The target is a GIY-YIG domain-containing protein from an Omnitrophica bacterium.

Target sequence: MASLNMQGPYVLVPDKIDEVVPAKTPGNYAIGYVADSDFIVRYVGRASTDLNRELKGMVYRLSDCLFFKFSMAKSSKEAFKKECINYHDFGGNTQLKNTGHPVRRNGEEDWKCPCCDV

Starting nanobody, numbered sequentially along the chain: QVQLQESGGGLVQPGGSLRLSCAASGSVDNIESIGWYRQAPGKQREQVATIIGKTHIVYADSVKGRFTISRDNAKNTVYLQMNSLKPEDTAVYYCNAFWRDSSGRLRDSWGQGTQVTVSS

A model of the two together, with the target as the first chain:
Amino acid sequence: MASLNMQGPYVLVPDKIDEVVPAKTPGNYAIGYVADSDFIVRYVGRASTDLNRELKGMVYRLSDCLFFKFSMAKSSKEAFKKECINYHDFGGNTQLKNTGHPVRRNGEEDWKCPCCDV
Amino acid sequence: QVQLQESGGGLVQPGGSLRLSCAASGSVDNIESIGWYRQAPGKQREQVATIIGKTHIVYADSVKGRFTISRDNAKNTVYLQMNSLKPEDTAVYYCNAFWRDSSGRLRDSWGQGTQVTVSS
């Protein structure tokens, strides 16, 4: 059984994000809905520098997904690794709303996904 | 521990209006979101309009500008004003709430649904 190891779920709105999510920290998030008290993951992501800001950018992006979970990461590299694990654990782009595998940004070209050769 | 009761559905001609009501009872102070979903025959249930937290509102793209959600906190009642109704709005409309139980776990509640039919 796949696990996010994250805090939540919380309603995905700016006020709740400010209440529970620290600014200026790298981290991971999942966005989804709740059915029968279970959080159903529909999108996964990471923040390299500011998880609070990244989550605010996701507000209203997924109209059927009103809740989020999050976790802080020790570094942007650890956030990339966790995003990859979450992406694969929850079915990749065949089951998630993510359009593809987590991408590497500038300066991250040698980071490896722990789950695949991408 | 949150109970929801819908009312206001019915048969209406295209271009017409209806107002749905959802009365909430029980642990209403613990509600974190409340709103409306709909399900047409053979389709998945879809979010229509939801009040999240204190004042944030989300509408489905297909109803923006035609539907308005509002709340009367004194009556613990949420309304969906549906204007300019189209045949594709035909569905069972469900009230839904997410609320926190005494252990802090997020729970969902659904009403029985009310039928809206838009037909000539």

All structures and effects on binding described here are computed estimates, and none has been tested by experiment.

## Mutant 1

The binder's Ile52, in CDR2, rests against target Val11, Val13 and Leu66. In CDR3, Phe98 contacts target Val34 and Phe67, and Arg100 hydrogen-bonds to the target's Pro9 backbone. Does I52P/F98L/R100S improve binding, or is it a liability?

It is predicted to be a major liability, with no reliable binding arrangement. Shrinking three contacting side chains probably costs too much, though their effects cannot be separated.

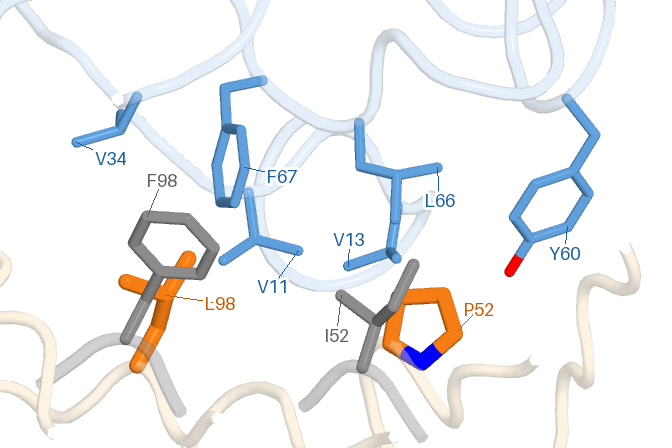
I52P and F98L near target Val11, Val13, Val34, Leu66 and Phe67, with old side chains gray, new ones orange and target residues blue. Throughout, dashed lines are the polar contacts of just the one model drawn; only those that persist from model to model count as bonds in the text.

## Mutant 2

Could E32K/L106G/D108Y give a tighter hold? The binder's Leu106 (CDR3) lies against target Pro9 and Phe67, while Glu32 (CDR1) only grazes target Val11, and Asp108 (CDR3) target Asp36 and Ser37.

No, the predicted hold is far looser. The new contacts are uncertain, but glycine cannot supply leucine's nonpolar surface, which may contribute.

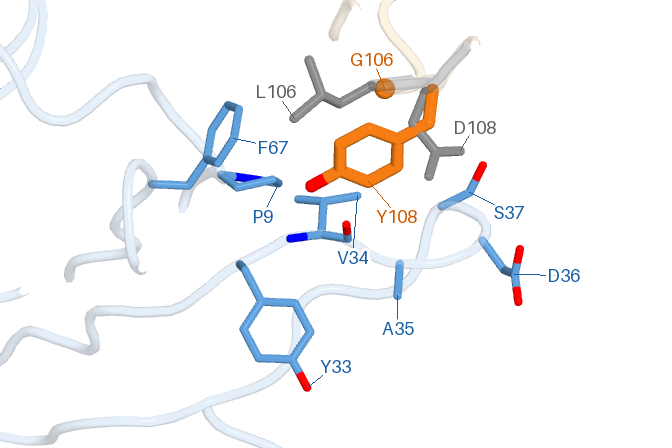
D108Y and L106G, overlaid on the earlier pose, near target Pro9, Asp36, Ser37 and Phe67.

## Mutant 3

Suppose we introduce N30S/I57L/R100F. The binder's Asn30 (CDR1) has no lasting contact, Ile57 (CDR2) brushes target Tyr60, and Arg100 bonds to the target's Pro9 backbone. What happens to binding?

Predicted binding decreases, and the binder cannot be placed with confidence. One possible cause is that phenylalanine's side chain cannot donate a hydrogen bond.

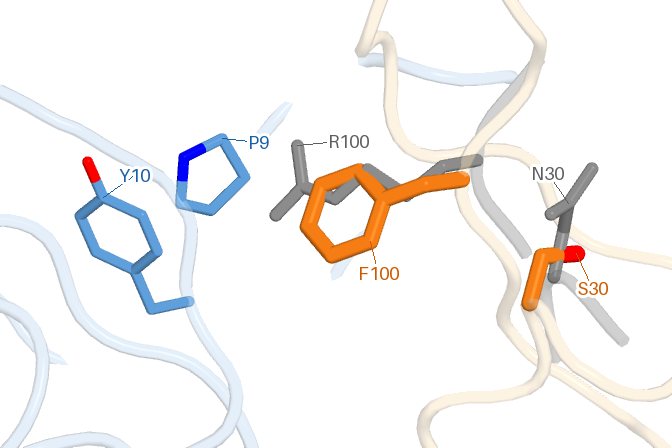
R100F and N30S, shown with target Pro9 and Tyr10.

## Mutant 4

Does L106V/D108Y help or hurt? The binder's Leu106 covers target Pro9 and Phe67, and Asp108 just reaches target Asp36 and Ser37.

It is expected to hurt badly, and no dependable complex emerges. Valine may be too short here or tyrosine too bulky; the pair does not show which.

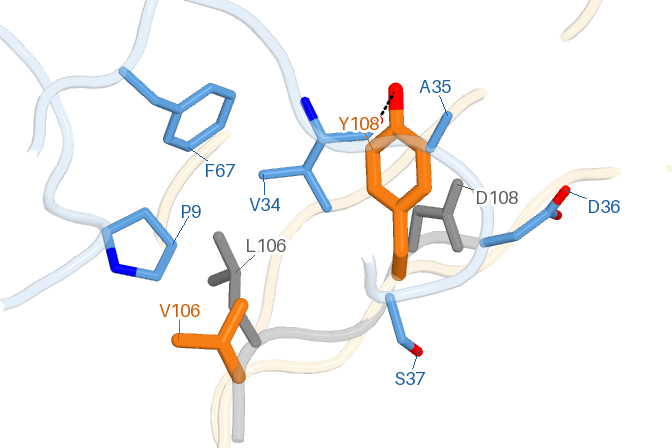
D108Y and L106V near target Pro9, Asp36, Ser37 and Phe67.

## Mutant 5

The binder's Ile52 meets target Val11, Val13 and Leu66, and its Phe98 meets target Val34 and Phe67. Could I52W/F98S tighten the hold?

No, the modeled hold is much looser, and its geometry is unclear. Tryptophan may crowd one hydrophobic patch while serine leaves the other uncovered.

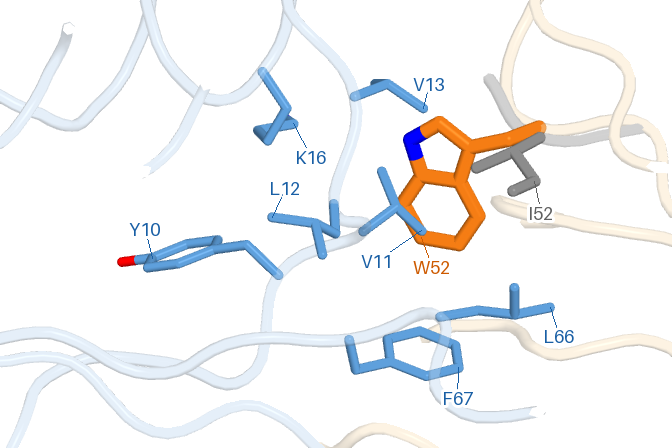
I52W, superimposed on the earlier pose, near target Val11, Val13 and Leu66.

## Mutant 6

What happens to binding with H56F/R100F/R107H? The binder's His56 (CDR2) touches target Val13 and Pro14 and hydrogen-bonds to Tyr60. Its Arg100 bonds to the target's Pro9 backbone, and Arg107 (CDR3) skims target Ser37.

Computed binding falls, with no trustworthy placement. Both phenylalanines replace hydrogen-bonding side chains, which could explain the drop.

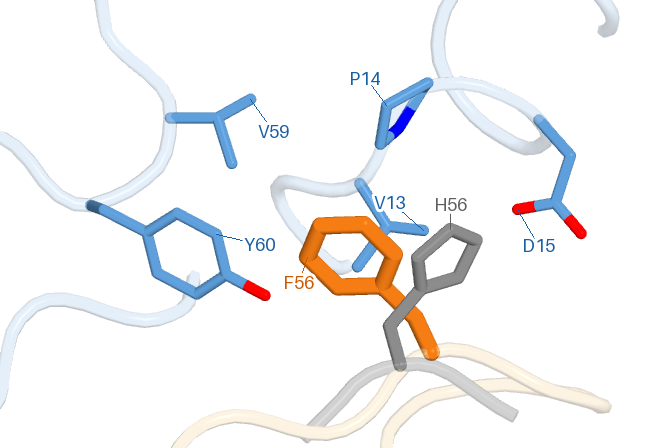
H56F near target Val13, Pro14 and Tyr60.

## Mutant 7

Is V28I/I52V/D108E an improvement or a liability? The binder's Val28 (CDR1) makes no steady contact, Ile52 sits on target Val11, Val13 and Leu66, and Asp108 grazes target Asp36 and Ser37.

It improves predicted binding and becomes the current lead. Val52 keeps the same partners, Ile28 and Glu108 make no lasting contact, and framework Gln47 gains a hydrogen bond to the target's Ser63 backbone. The smaller valine may seat better, but no substitution is tested alone.

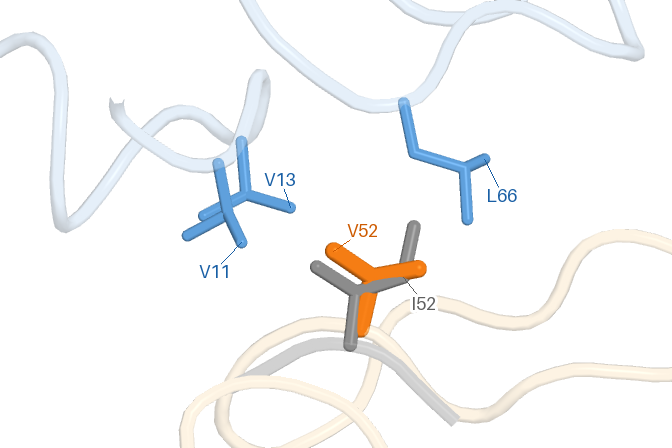
I52V beside target Val11, Val13 and Leu66.

## Mutant 8

In the current lead, Glu32 forms a salt bridge with target Lys16. In CDR2, Thr50 touches target Leu66, and Val58 target Ser63 and Leu66. Could E32W/T50V/V58N strengthen the grip?

No, a far weaker grip is predicted, with no clear bound position. Losing the charge pair and putting polar asparagine beside target Leu66 are both plausible costs.

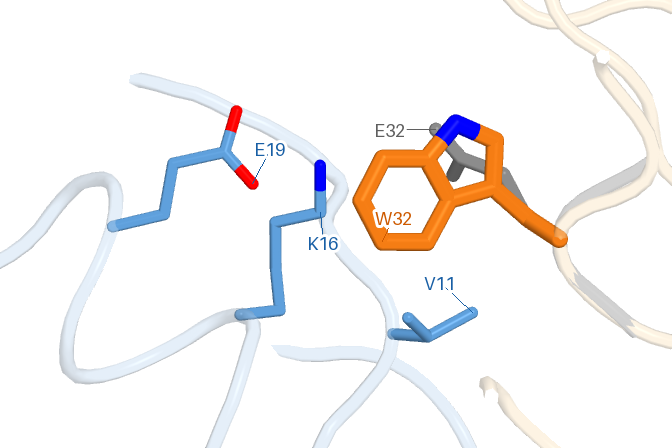
E32W, overlaid on the earlier pose, near target Val11, Lys16 and Glu19.

## Mutant 9

The binder's Arg100 bonds to the target's Pro9 backbone, and its Leu106 leans on target Phe67. If we introduce R100H/L106Y, how does binding respond?

Predicted binding drops sharply, and the contacts cannot be assigned reliably. Histidine may fall short of the backbone, and tyrosine may fit poorly in leucine's place.

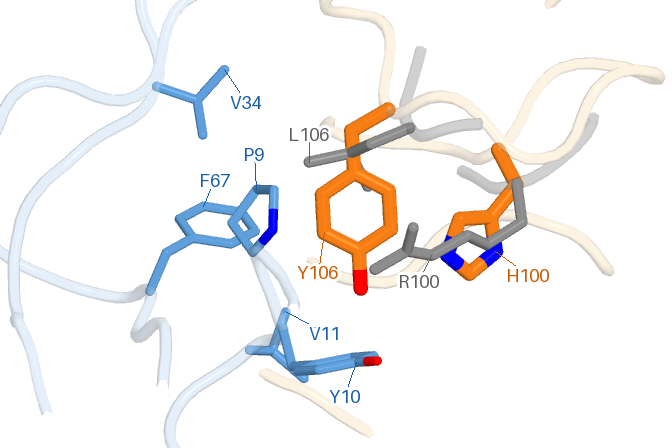
L106Y and R100H near target Pro9, Val34 and Phe67.

## Mutant 10

Does T50E/I57M/L106Y aid binding or hinder it? The binder's Thr50 contacts target Leu66, Ile57 has no steady partner, and Leu106 contacts target Phe67.

It greatly hinders modeled binding and leaves the docking uncertain. A charge beside nonpolar Leu66 could be costly. L106Y also recurs in a large loss, making it suspect without proving the case.

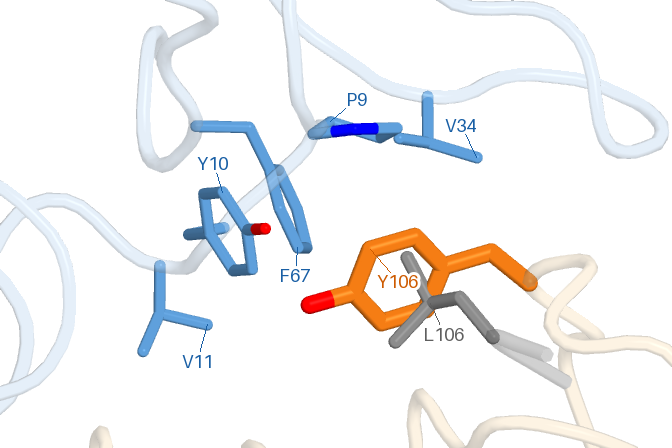
L106Y near target Pro9, Val34 and Phe67.

## Mutant 11

The binder's Thr50 rests on target Leu66, and Phe98 on target Val34 and Phe67. Could T50W/F98I give a tighter hold?

No, the predicted hold is looser. Both new residues keep those partners. Binder Glu32 gains contact with target Phe67, and Leu106 with target Pro9 and the Ser37 backbone. However, Gln47 loses its hydrogen bond and Val58 leaves target Ser63 and Leu66, suggesting a shift to a less favorable seat.

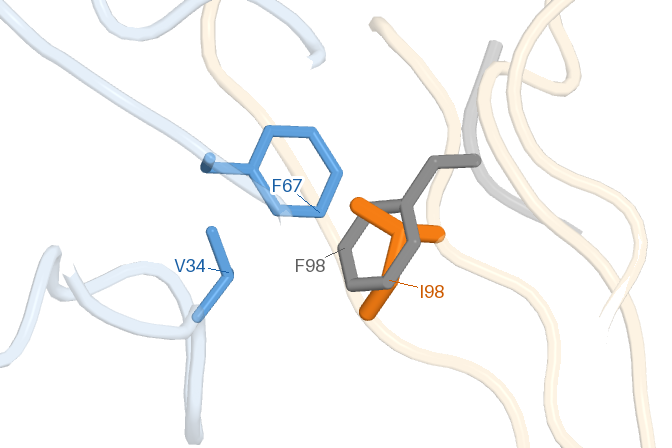
F98I beside target Val34 and Phe67.

## Mutant 12

What does S33A/H56R/R100Y do to binding? The binder's Ser33 (CDR1) has no stable contact, His56 lies against target Val13 and Tyr60, and Arg100 bonds to the target's Pro9 backbone.

Predicted binding increases, making this the current lead. Arg56 hydrogen-bonds to the backbone of target Leu12, Val59 and Cys65 while lying against Val13, Val59 and Tyr60. Tyr100 keeps the Pro9 bond, Ala33 grazes target Val11, and Glu32 settles against it, though Gln47 loses its bond. Arginine's reach to backbone carbonyls may explain the gain, but the substitutions share the credit.

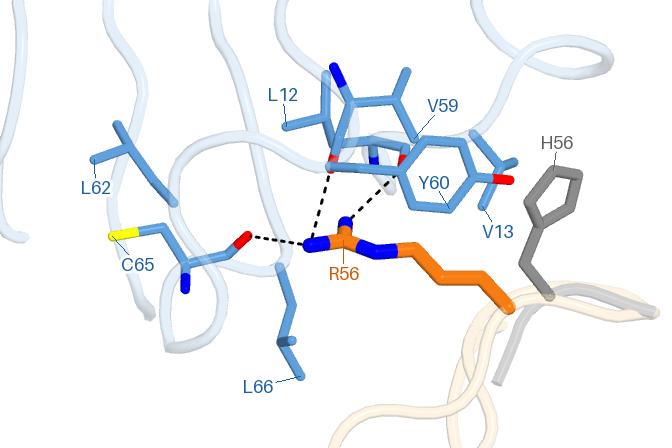
H56R among target Leu12, Val13, Val59, Tyr60 and Cys65.

## Mutant 13

The binder's Arg56 bonds to the backbone of target Leu12, Val59 and Cys65. Its Phe98 touches target Val34 and, like Leu106, target Phe67. Is R56Y/F98N/L106V a benefit or a liability?

It is a predicted liability. Tyr56 touches target Val13, Pro14 and Tyr60 without the backbone bonds, and Asn98 keeps only Phe67. Glu32's salt bridge and Val58's contact with target Leu66 also go. Val106 adds target Pro9 and Val34, and its neighbors engage target Asp36 and Ser37, apparently without making up the loss.

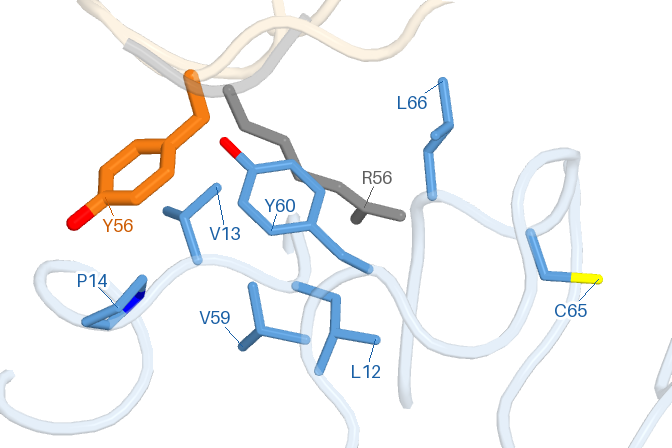
R56Y near target Leu12, Val13, Pro14, Val59 and Tyr60.

## Mutant 14

Could R56H/Y100W make the hold firmer? The binder's Arg56 bonds to the target backbone at Leu12, Val59 and Cys65, and its Tyr100 does so at Pro9.

No, the computed hold is far looser. His56 merely rests against target Val13 and Asp15, and Trp100 hardly reaches Pro9. Losing backbone hydrogen bonds at both sites is the likely reason.

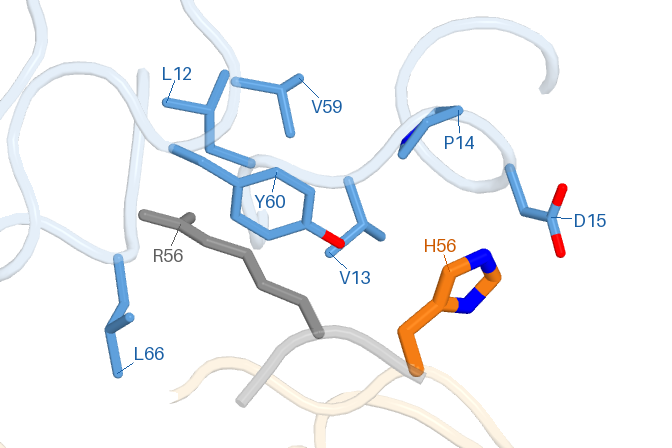
R56H near target Leu12, Val13, Asp15 and Val59.

## Mutant 15

Suppose we introduce R56K/Y100R, again replacing the binder residues that bond to the backbone of target Leu12, Val59, Cys65 and Pro9. What happens to binding?

Binding is predicted to increase, and this becomes the current lead. Lys56 keeps the Leu12 and Val59 bonds and lies against target Val13, Val59 and Tyr60, while Arg100 bonds to Pro9. Gln47 regains its bond to target Ser63, but the Cys65 bond, Glu32's salt bridge and Val58's contact with target Leu66 disappear. This trade does not clearly explain the gain.

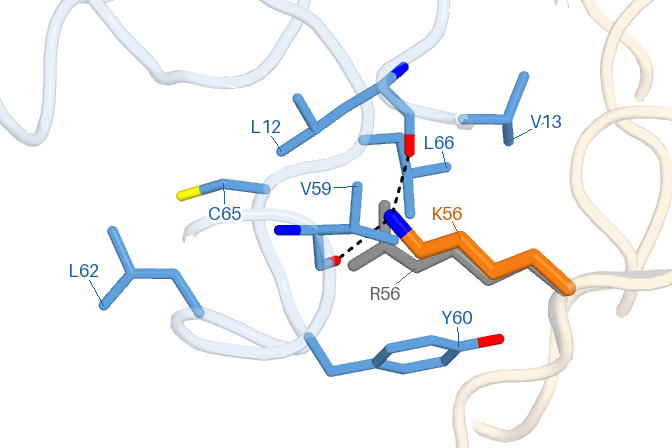
R56K among target Leu12, Val13, Val59, Tyr60 and Cys65.

## Mutant 16

The binder's Glu32 touches target Val11, Val52 nestles against target Val11, Val13 and Leu66, and Arg100 bonds to target Pro9. Does E32L/V52W/R100V improve binding or impair it?

It severely impairs predicted binding, leaving no convincing complex. As in mutant 5, tryptophan may be too large, and valine's side chain at 100 offers no hydrogen bond.

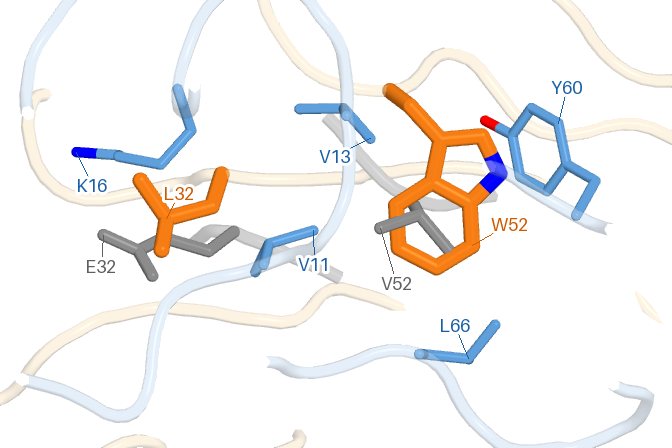
V52W and E32L near target Val11, Val13, Lys16 and Leu66.

## Mutant 17

Could K56R/I57V/F98D tighten the grip? The binder's Lys56 bonds to target Leu12 and Val59, Ile57 brushes target Tyr60, and Phe98 covers target Val34 and Phe67.

No, the expected grip is much weaker, and the binder's position is unresolved. Arginine at 56 already appears in an earlier lead, so suspicion falls mainly on aspartate's charge facing a hydrophobic patch.

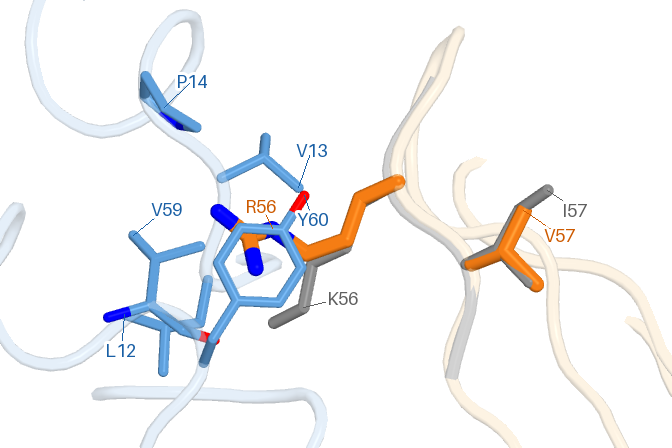
K56R and I57V, superimposed on the earlier pose, near target Leu12, Val13, Val59 and Tyr60.

## Mutant 18

The binder's Gly53 (CDR2) just meets target Val13, and Phe98 spans target Val34 and Phe67. How does binding change with G53L/F98L?

Predicted binding decreases steeply. Leu53 reaches target Val11, but Leu98 retains only Phe67. Although Leu106 gains a backbone hydrogen bond with target Ser37, Gln47 loses its bond and Glu108 approaches the like-charged target Asp36. Added bulk at 53 or reduced coverage at 98 may shift the binder unfavorably.

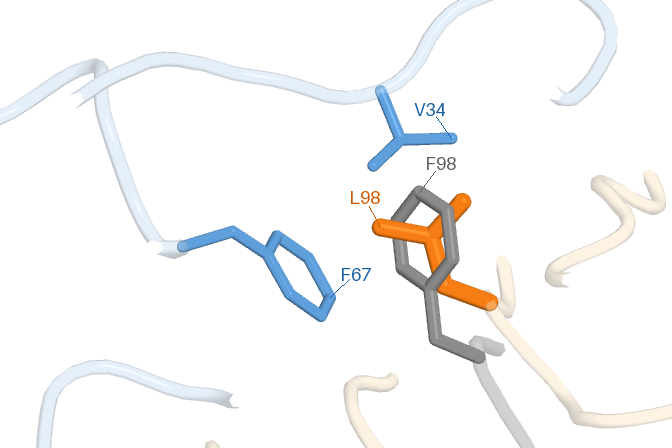
F98L beside target Val34 and Phe67.

## What this target wants

The best design overall is mutant 15, which is predicted to bind far better than the start. It carries V28I/S33A/I52V/H56K/D108E, with position 100 back at its original arginine.

Final sequence: QVQLQESGGGLVQPGGSLRLSCAASGSIDNIEAIGWYRQAPGKQREQVATIVGKTKIVYADSVKGRFTISRDNAKNTVYLQMNSLKPEDTAVYYCNAFWRDSSGRLRESWGQGTQVTVSS

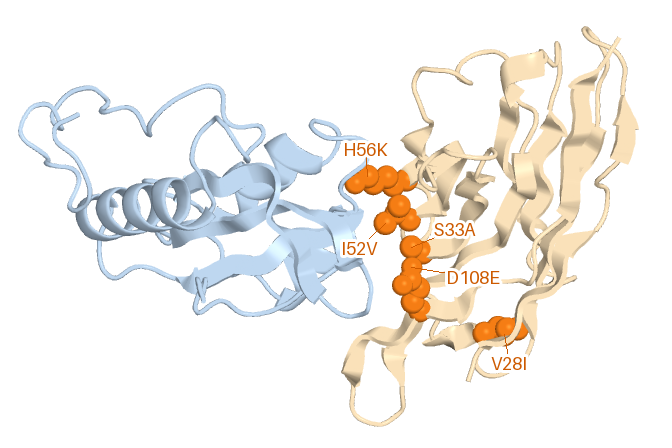
The whole final complex, with the target pale blue, the binder pale orange and side chains that differ from the start as orange spheres.

The predictions favor a binder that covers two hydrophobic patches. In CDR2, a compact nonpolar residue such as Val52 suits target Val11, Val13 and Leu66, with Thr50 also touching Leu66. In CDR3, aromatic Phe98 spans target Val34 and Phe67, supported by aliphatic Leu106 on Phe67.

They also favor hydrogen bonds to the target's backbone. Binder position 56 does best with a long, positively charged donor, lysine or arginine, reaching target Leu12 and Val59. At 100, arginine or tyrosine can bond to target Pro9. Around this core, the best design's Gln47 and Val58 engage target Ser63, and its Glu32 touches target Val11.

The predictions argue against tryptophan or proline at 52, nonpolar residues at 100, aromatic rings at 56, and replacing Thr50, Phe98 or Leu106. Because every mutant combines substitutions, these preferences remain inferences about each position's part.